Side-chain changes in a minibinder against a bacterial histidine phosphatase family protein

The target is a bacterial protein of the histidine phosphatase family. The site considered here spans the face of one helix, neighbouring strands and the loops around them.

Target sequence: MQPFLFLRHGQSTANRDGVIAGSTDAALTELGEAQAREAAAALAGSGIRRIVASPLSRALRTAEAVADALGLPVETDAGLVERDWGVLEGQPLAARDGYFTNPEGGESWEAFRDRAWAACQPIIAAGPAPLARPSPVLIVAHAGIMRVLRDRLGLDFEAKGVANALPMRFTPPDSAGLPWTLEPVTKLQPEPASTPVIV

The starting binder has 86 residues, with three helices and an acidic tail: HLSARERQRAALKAQLARVADQVYGGDDSSKEEDDVAGLRAVQIAEWNPGFFSEEELERIRALRERLEELIREKEADGDDDDDDDD

A model of the two together, with the target as the first chain:
Amino acid sequence: MQPFLFLRHGQSTANRDGVIAGSTDAALTELGEAQAREAAAALAGSGIRRIVASPLSRALRTAEAVADALGLPVETDAGLVERDWGVLEGQPLAARDGYFTNPEGGESWEAFRDRAWAACQPIIAAGPAPLARPSPVLIVAHAGIMRVLRDRLGLDFEAKGVANALPMRFTPPDSAGLPWTLEPVTKLQPEPASTPVIV
Amino acid sequence: HLSARERQRAALKAQLARVADQVYGGDDSSKEEDDVAGLRAVQIAEWNPGFFSEEELERIRALRERLEELIREKEADGDDDDDDDD
């Protein structure tokens, strides 16, 4: 398997307002749009060959910002939609009685996990056509999809979620059966000529 | 000789210091793209909490909230500034 990239959508109106969106099509805020442009800049030079996004507008708009910068099309996959939270959608986050509790009218954790993995697995398993160097796929989706990827790739899936629009790299282990690694895609300013001494 | 990880930590701390100085120390120096780039640096720091003391992490959280507020204010006030690049 090869490394791939993941990008959670920029801030949505639901994130700003502290409410559960799930499958509800909450739009990006203006901060979310700015975050998407910054993520596109951070992903320049990553060698992305393919972008697959959730069709929900917050993810699709985020993906389109990256696609425009990289000159790539955006594919959508309905299996990348956020967990359906049923009757809890539109409610404050505090109304949720734990992430793994099954919401009335929504997806159980297991149903969501299986749907999301069925979408993600073929995307990350599809090898690059180029033989010379890795050309990662970028998945643009939701915090719940990241949780499923962590679960399936041997990472702590109960950890706190990923920040809006912070690009992440999944790197396979050297040996089968070991956990993958997950870290931000970073492009920091060069070290200053004289580094301040800060204890 | 610093390791790659130590260089990353130092660069991130230097960038966060510049962002904090820009946000708290200056009159008006930030544009929206500078604030969003600062927000990304904060988010990288939050992913690497082992780079920071507990006190530093508290300041990083406060910096995040201030940056988000600044971005909201500029977007609310920006109908006539050249926010329209197209």

All structures and binding outcomes below come from computation, and none has been measured. Mutations always refer to the binder, and each mutant is built on and compared with the template, the best design so far.

The first mutant is R7→Y + Q8→I, in helix 1, where R7 has no lasting target contact and Q8 only grazes target T186. The pair pushes predicted binding sharply downward. No reliable placement of the binder emerges, which the sparse original contacts do not explain.

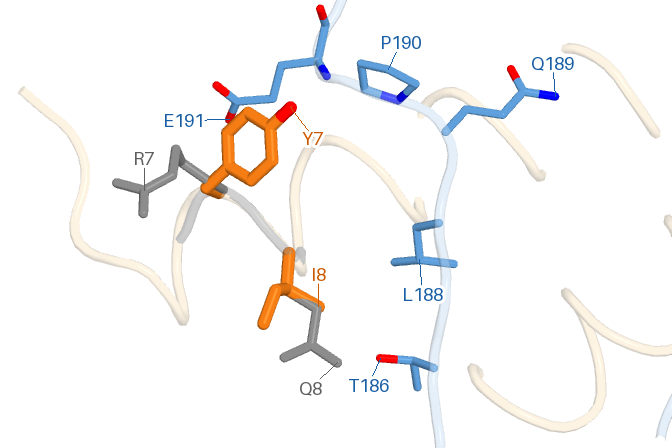
R7→Y + Q8→I near target T186, L188 and E191, with old side chains gray, new ones orange and target residues blue. The close-ups each come from a single predicted structure, whose polar contacts are dashed; the text goes by what most predictions agree on, which may be fewer bonds.

E32→L, in helix 2, replaces a glutamate that brushes target E30, A34 and R37. Once it is introduced, the modelled interaction strengthens greatly, and this mutant becomes the template. Leucine rests against target A34 and the binder shifts, gaining a salt bridge from its E33 to target R37 while its L12 leaves target L188. A nonpolar side chain probably suits the alanine surface better than a charged one.

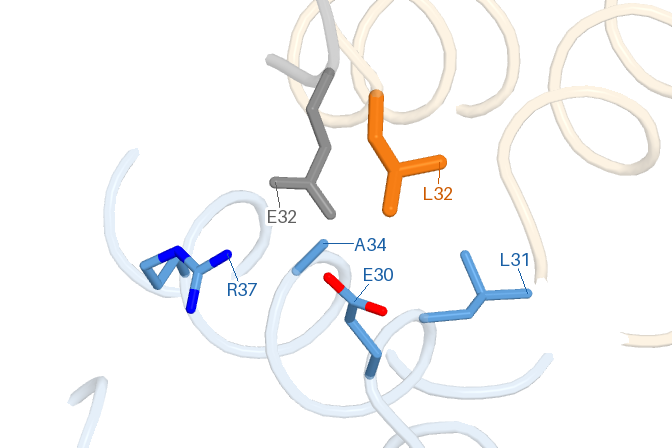
E32→L beside target E30, L31, A34 and R37.

W47→L + D79→T alters a helix 2 tryptophan lying against target M168, L182 and P184, and a tail aspartate with no steady partner. The pair probably leaves the binder binding far less tightly. The complex cannot be modelled with confidence. Leucine may be too small to cover this hydrophobic patch, although the two mutations are not separated.

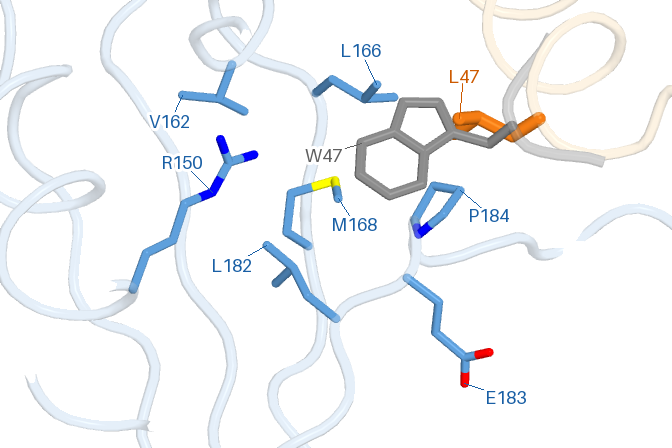
W47→L facing target M168, L182 and P184.

D79→E lengthens that same unengaged tail residue. Predicted binding comes out about equal to that of the template, which is retained. The binder moves, but the glutamate keeps the charge and likewise finds no lasting partner.

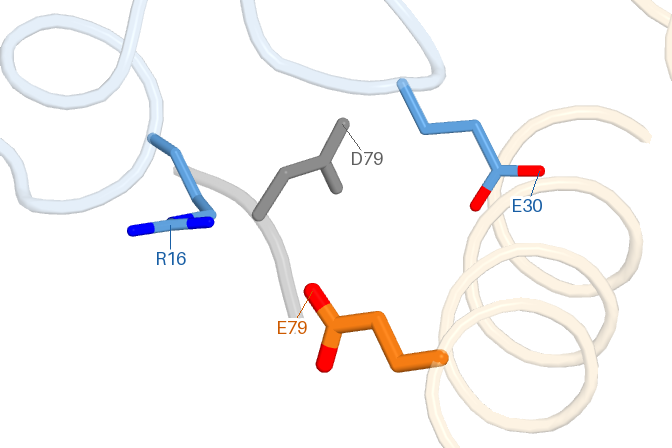
D79→E with target R16 and E30.

A11→F + V36→I enlarges a helix 1 alanine with no stable contact and a helix 2 valine seated on target A34, Q35 and E38. The pair is expected to weaken binding. F11 stays unengaged and I36 additionally reaches target L31, but the repositioned binder loses the contacts of its L32 with target A34 and its E33 with target R37. Extra bulk at 36 may displace these neighbours.

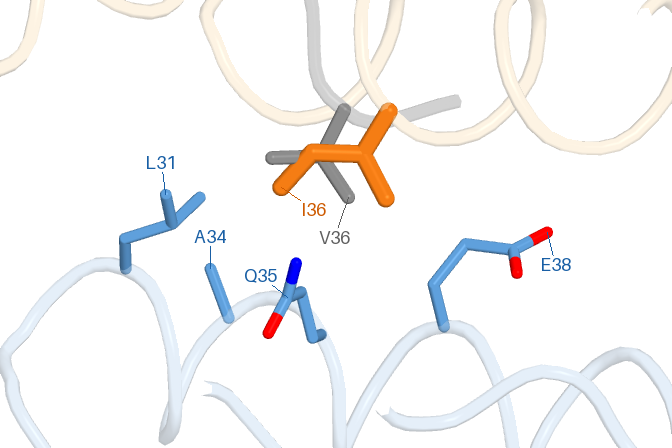
V36→I against target L31, A34, Q35 and E38.

V36→I + I71→W combines the same valine mutation with one in helix 3, where I71 leans on target L31. Together they drive predicted binding steeply downward. No dependable binding arrangement is found. Since the previous mutant still docked with I36, suspicion falls on the tryptophan, which may crowd target L31.

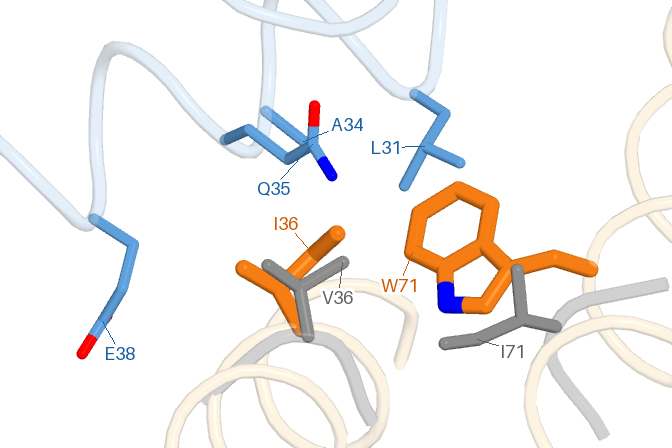
V36→I + I71→W around target L31, A34, Q35 and E38.

Q43→E + D84→N changes a helix 2 glutamine touching target L166 and a tail residue without a regular partner. Once both are introduced, the computed interaction weakens. E43 touches target A163 instead, N84 remains free, and binder R40 exchanges its contact with target A42 for a hydrogen bond to the backbone of target A165. A charge may be poorly accommodated beside these nonpolar loop residues.

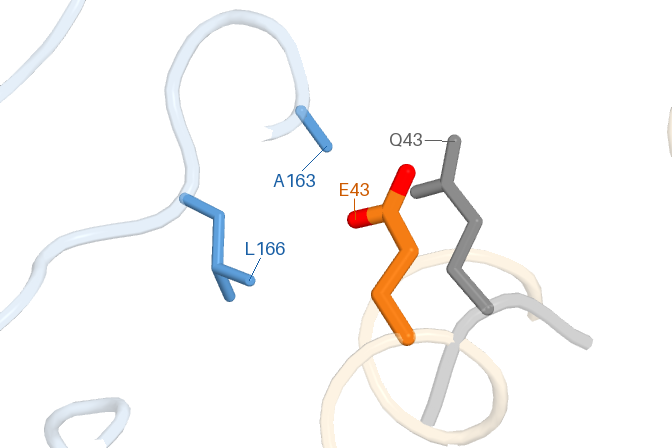
Q43→E near target A163 and L166.

E33→L + D79→E replaces the helix 2 glutamate paired with target R37 and again lengthens the free tail aspartate. The binder is predicted to hold the target much less tightly. Its position becomes uncertain. D79→E alone made no appreciable difference, so the likely cause is E33→L, which removes the salt bridge.

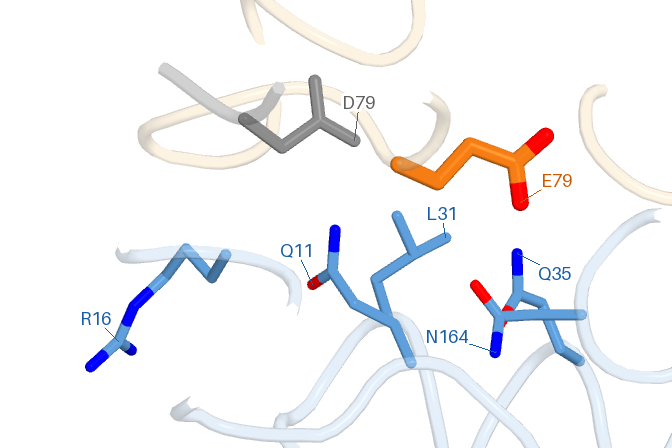
D79→E with target Q11, R16, L31 and Q35.

A4→Y + A10→I enlarges two helix 1 alanines, neither in steady contact with the target. With these, predicted binding comes out stronger, and both enter the template. Y4 lies along target L188, Q189 and P190, hydrogen-bonds to target E183 and makes a backbone hydrogen bond with target E191, which binder R7 releases. I10 remains unengaged, so the tyrosine is the likelier contributor, its ring reaching a loop that alanine could not.

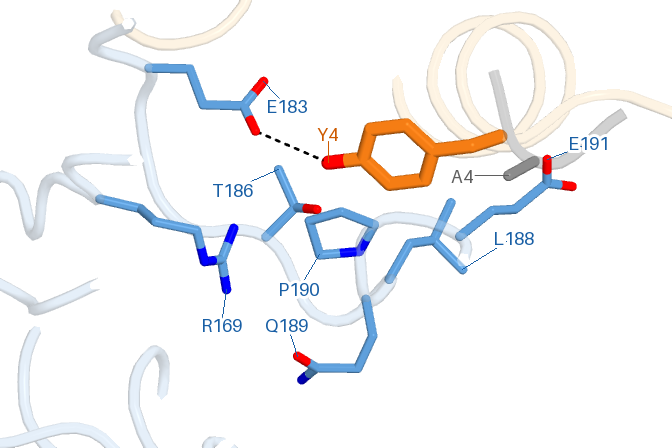
A4→Y among target E183, L188, Q189, P190 and E191.

E33→F + R40→M removes two charges from helix 2: the glutamate bridging to target R37, and an arginine lying over target E38, A42 and L166. The combination is expected to reduce binding. F33 rests on target R37, and M40 on target E38 and P167. The shifted binder picks up contacts with target P196 and I198, but its Y4 loses target E183, Q189 and P190. The new contacts apparently do not repay the lost salt bridge and tyrosine interactions.

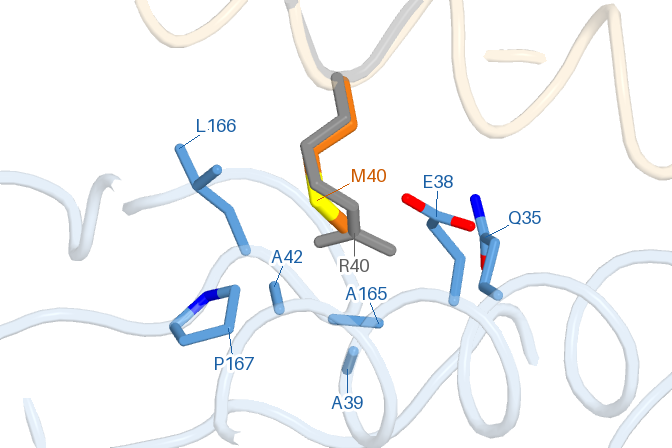
R40→M near target E38, A42, L166 and P167.

A37→D + I44→K puts charges into helix 2, where A37 touches target E38 and I44 sits on target P184 and T186. This sends predicted binding far downward. No trustworthy complex results. Either mutation could be responsible, since aspartate would face another acid and lysine would bring a charge into a largely nonpolar contact.

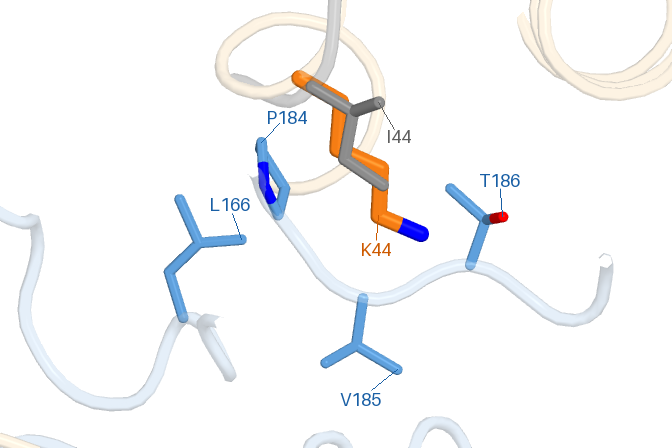
I44→K beside target L166, P184, V185 and T186.

Y4→E + Q43→K replaces the tyrosine engaging target E183 and L188 to E191, and the glutamine touching target A163 and L166. Once they are introduced, the modelled interaction weakens. E4 has no stable contact, and K43 keeps only target A163. The loss of the ring is a plausible cause, though both charged replacements at 43 also give up target L166.

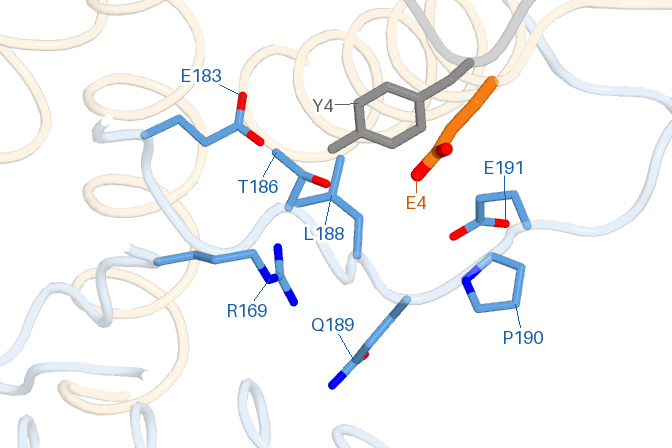
Y4→E near target E183, L188, Q189, P190 and E191.

A37→L + D79→Q changes the alanine against target E38 and the tail aspartate, which in this template lies near the like-charged target E30. The pair probably leaves the binder less tightly bound. L37 still touches target E38 and Q79 touches nothing consistently, while binder L32 gains target E30 and binder Q43 loses target L166. The larger residue at 37 may push helix 2 out of place.

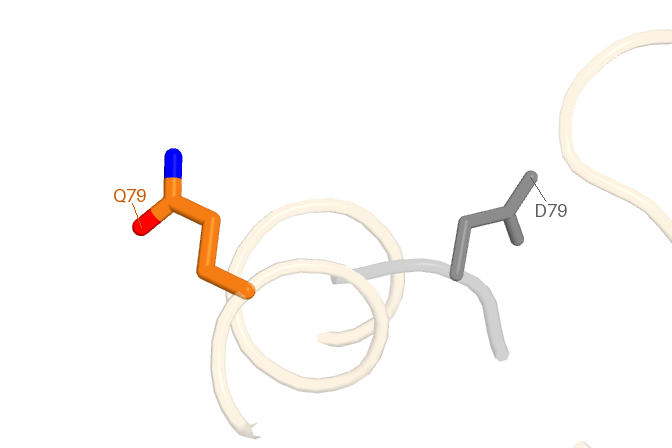
D79→Q, with no target residue close enough to be drawn.

I44→G + D79→R strips away the side chain resting on target P184 and T186 and reverses the tail charge near target E30. Computed binding comes out far weaker than for the template. The binder has no well-defined placement. Glycine removes a hydrophobic contact and tends to destabilise helices, making it the more obvious suspect, although it is not tested alone.

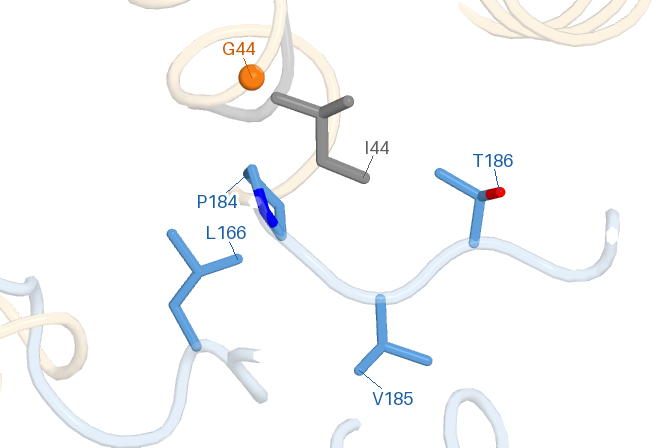
I44→G opposite target L166, P184, V185 and T186.

L32→Q substitutes a polar side chain of similar size for the leucine on target A34. It is expected to weaken binding greatly. Glutamine only skims target E30, L31 and A34, and binder Y4 loses its hydrogen bond to target E183 as the binder moves. The earlier benefit of leucine therefore seems to come from its nonpolar character, beyond simply removing a charge.

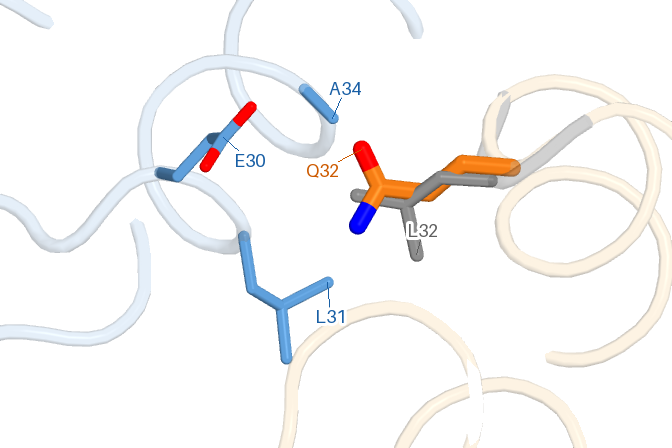
L32→Q beside target E30, L31 and A34.

L32→F + E33→F places aromatic rings at the positions touching target A34 and pairing with target R37. The pair pushes predicted binding downward. F32 covers target E30, L31 and A34, and F33 covers target R37 and E38. Binder W47 gains a hydrogen bond to the backbone of target L182, but binder Q43 loses target L166 and binder E75 approaches the like-charged target E30. Broader contact seemingly fails to replace the salt bridge, and the effect of F32 itself remains unresolved.

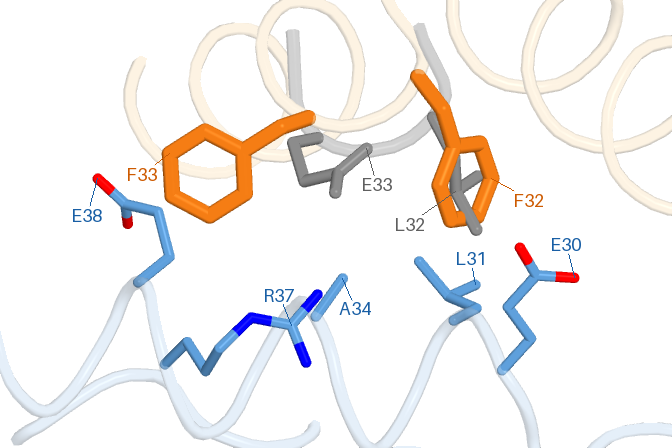
L32→F + E33→F against target E30, L31, A34, R37 and E38.

R40→M + E75→T changes the arginine over target E38, A42 and L166, and a loop glutamate touching target L31. Once these are introduced, the predicted interaction strengthens, and both are carried forward. M40 meets target E38 and P167, T75 lightly touches target E30 and L31, and binder L32 gains target E30, although binder Y4 loses its hydrogen bond to target E183. Methionine may suit the proline, and threonine removes a charge near target E30, but neither is isolated. The earlier decline with R40→M may thus reflect its companion, E33→F.

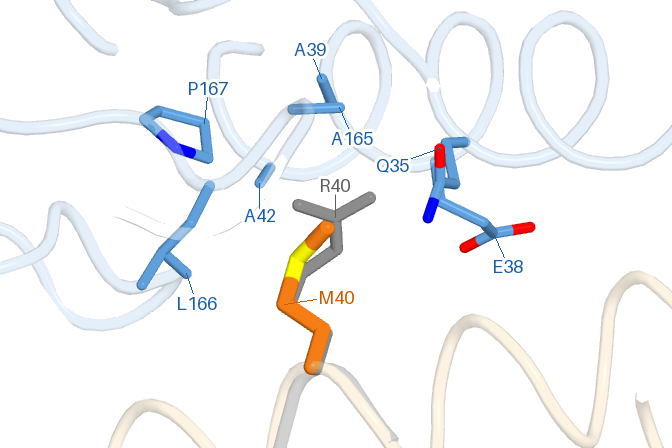
R40→M among target E38, A42, L166 and P167.

This mutant is the best design overall. It carries A4→Y + A10→I + E32→L + R40→M + E75→T and is predicted to bind far better than the starting binder, with a confidently modelled interface.

Final sequence: HLSYRERQRIALKAQLARVADQVYGGDDSSKLEDDVAGLMAVQIAEWNPGFFSEEELERIRALRERLEELIREKTADGDDDDDDDD

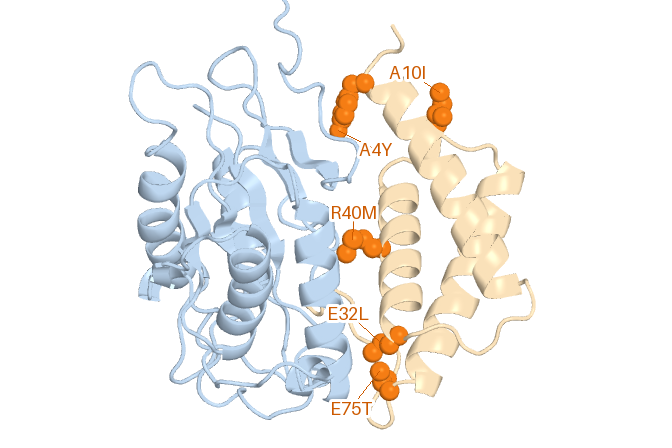
The final complex, with the target pale blue, the binder pale orange and the side chains that differ from the start as orange spheres.

Against this target, the predictions favor a largely nonpolar face on binder helix 2. The clearest preference is for leucine at 32, against target A34. Compact residues at 36 and 37 suit the target helix around E38, and methionine at 40 can reach target P167. Neutral glutamine at 43 meets target L166, isoleucine at 44 meets target P184 and T186, and tryptophan at 47 covers target M168, L182 and P184. Outside that helix, the models favor binder Y4 along target Q189 and P190 and binder I71 on target L31. In the final model, binder R7 and D77 also form salt bridges with target E191 and R16. Glutamate at binder position 33 seems worth keeping, since every mutant replacing it fares worse, although its bridge to target R37 is not among the final model's main contacts.

The predictions disfavor a polar residue at binder position 32. Less certainly, because the evidence comes from paired mutations, they disfavor charges at 37, 43 and 44, smaller side chains at 44 and 47, and added bulk at 36, 37 and 71.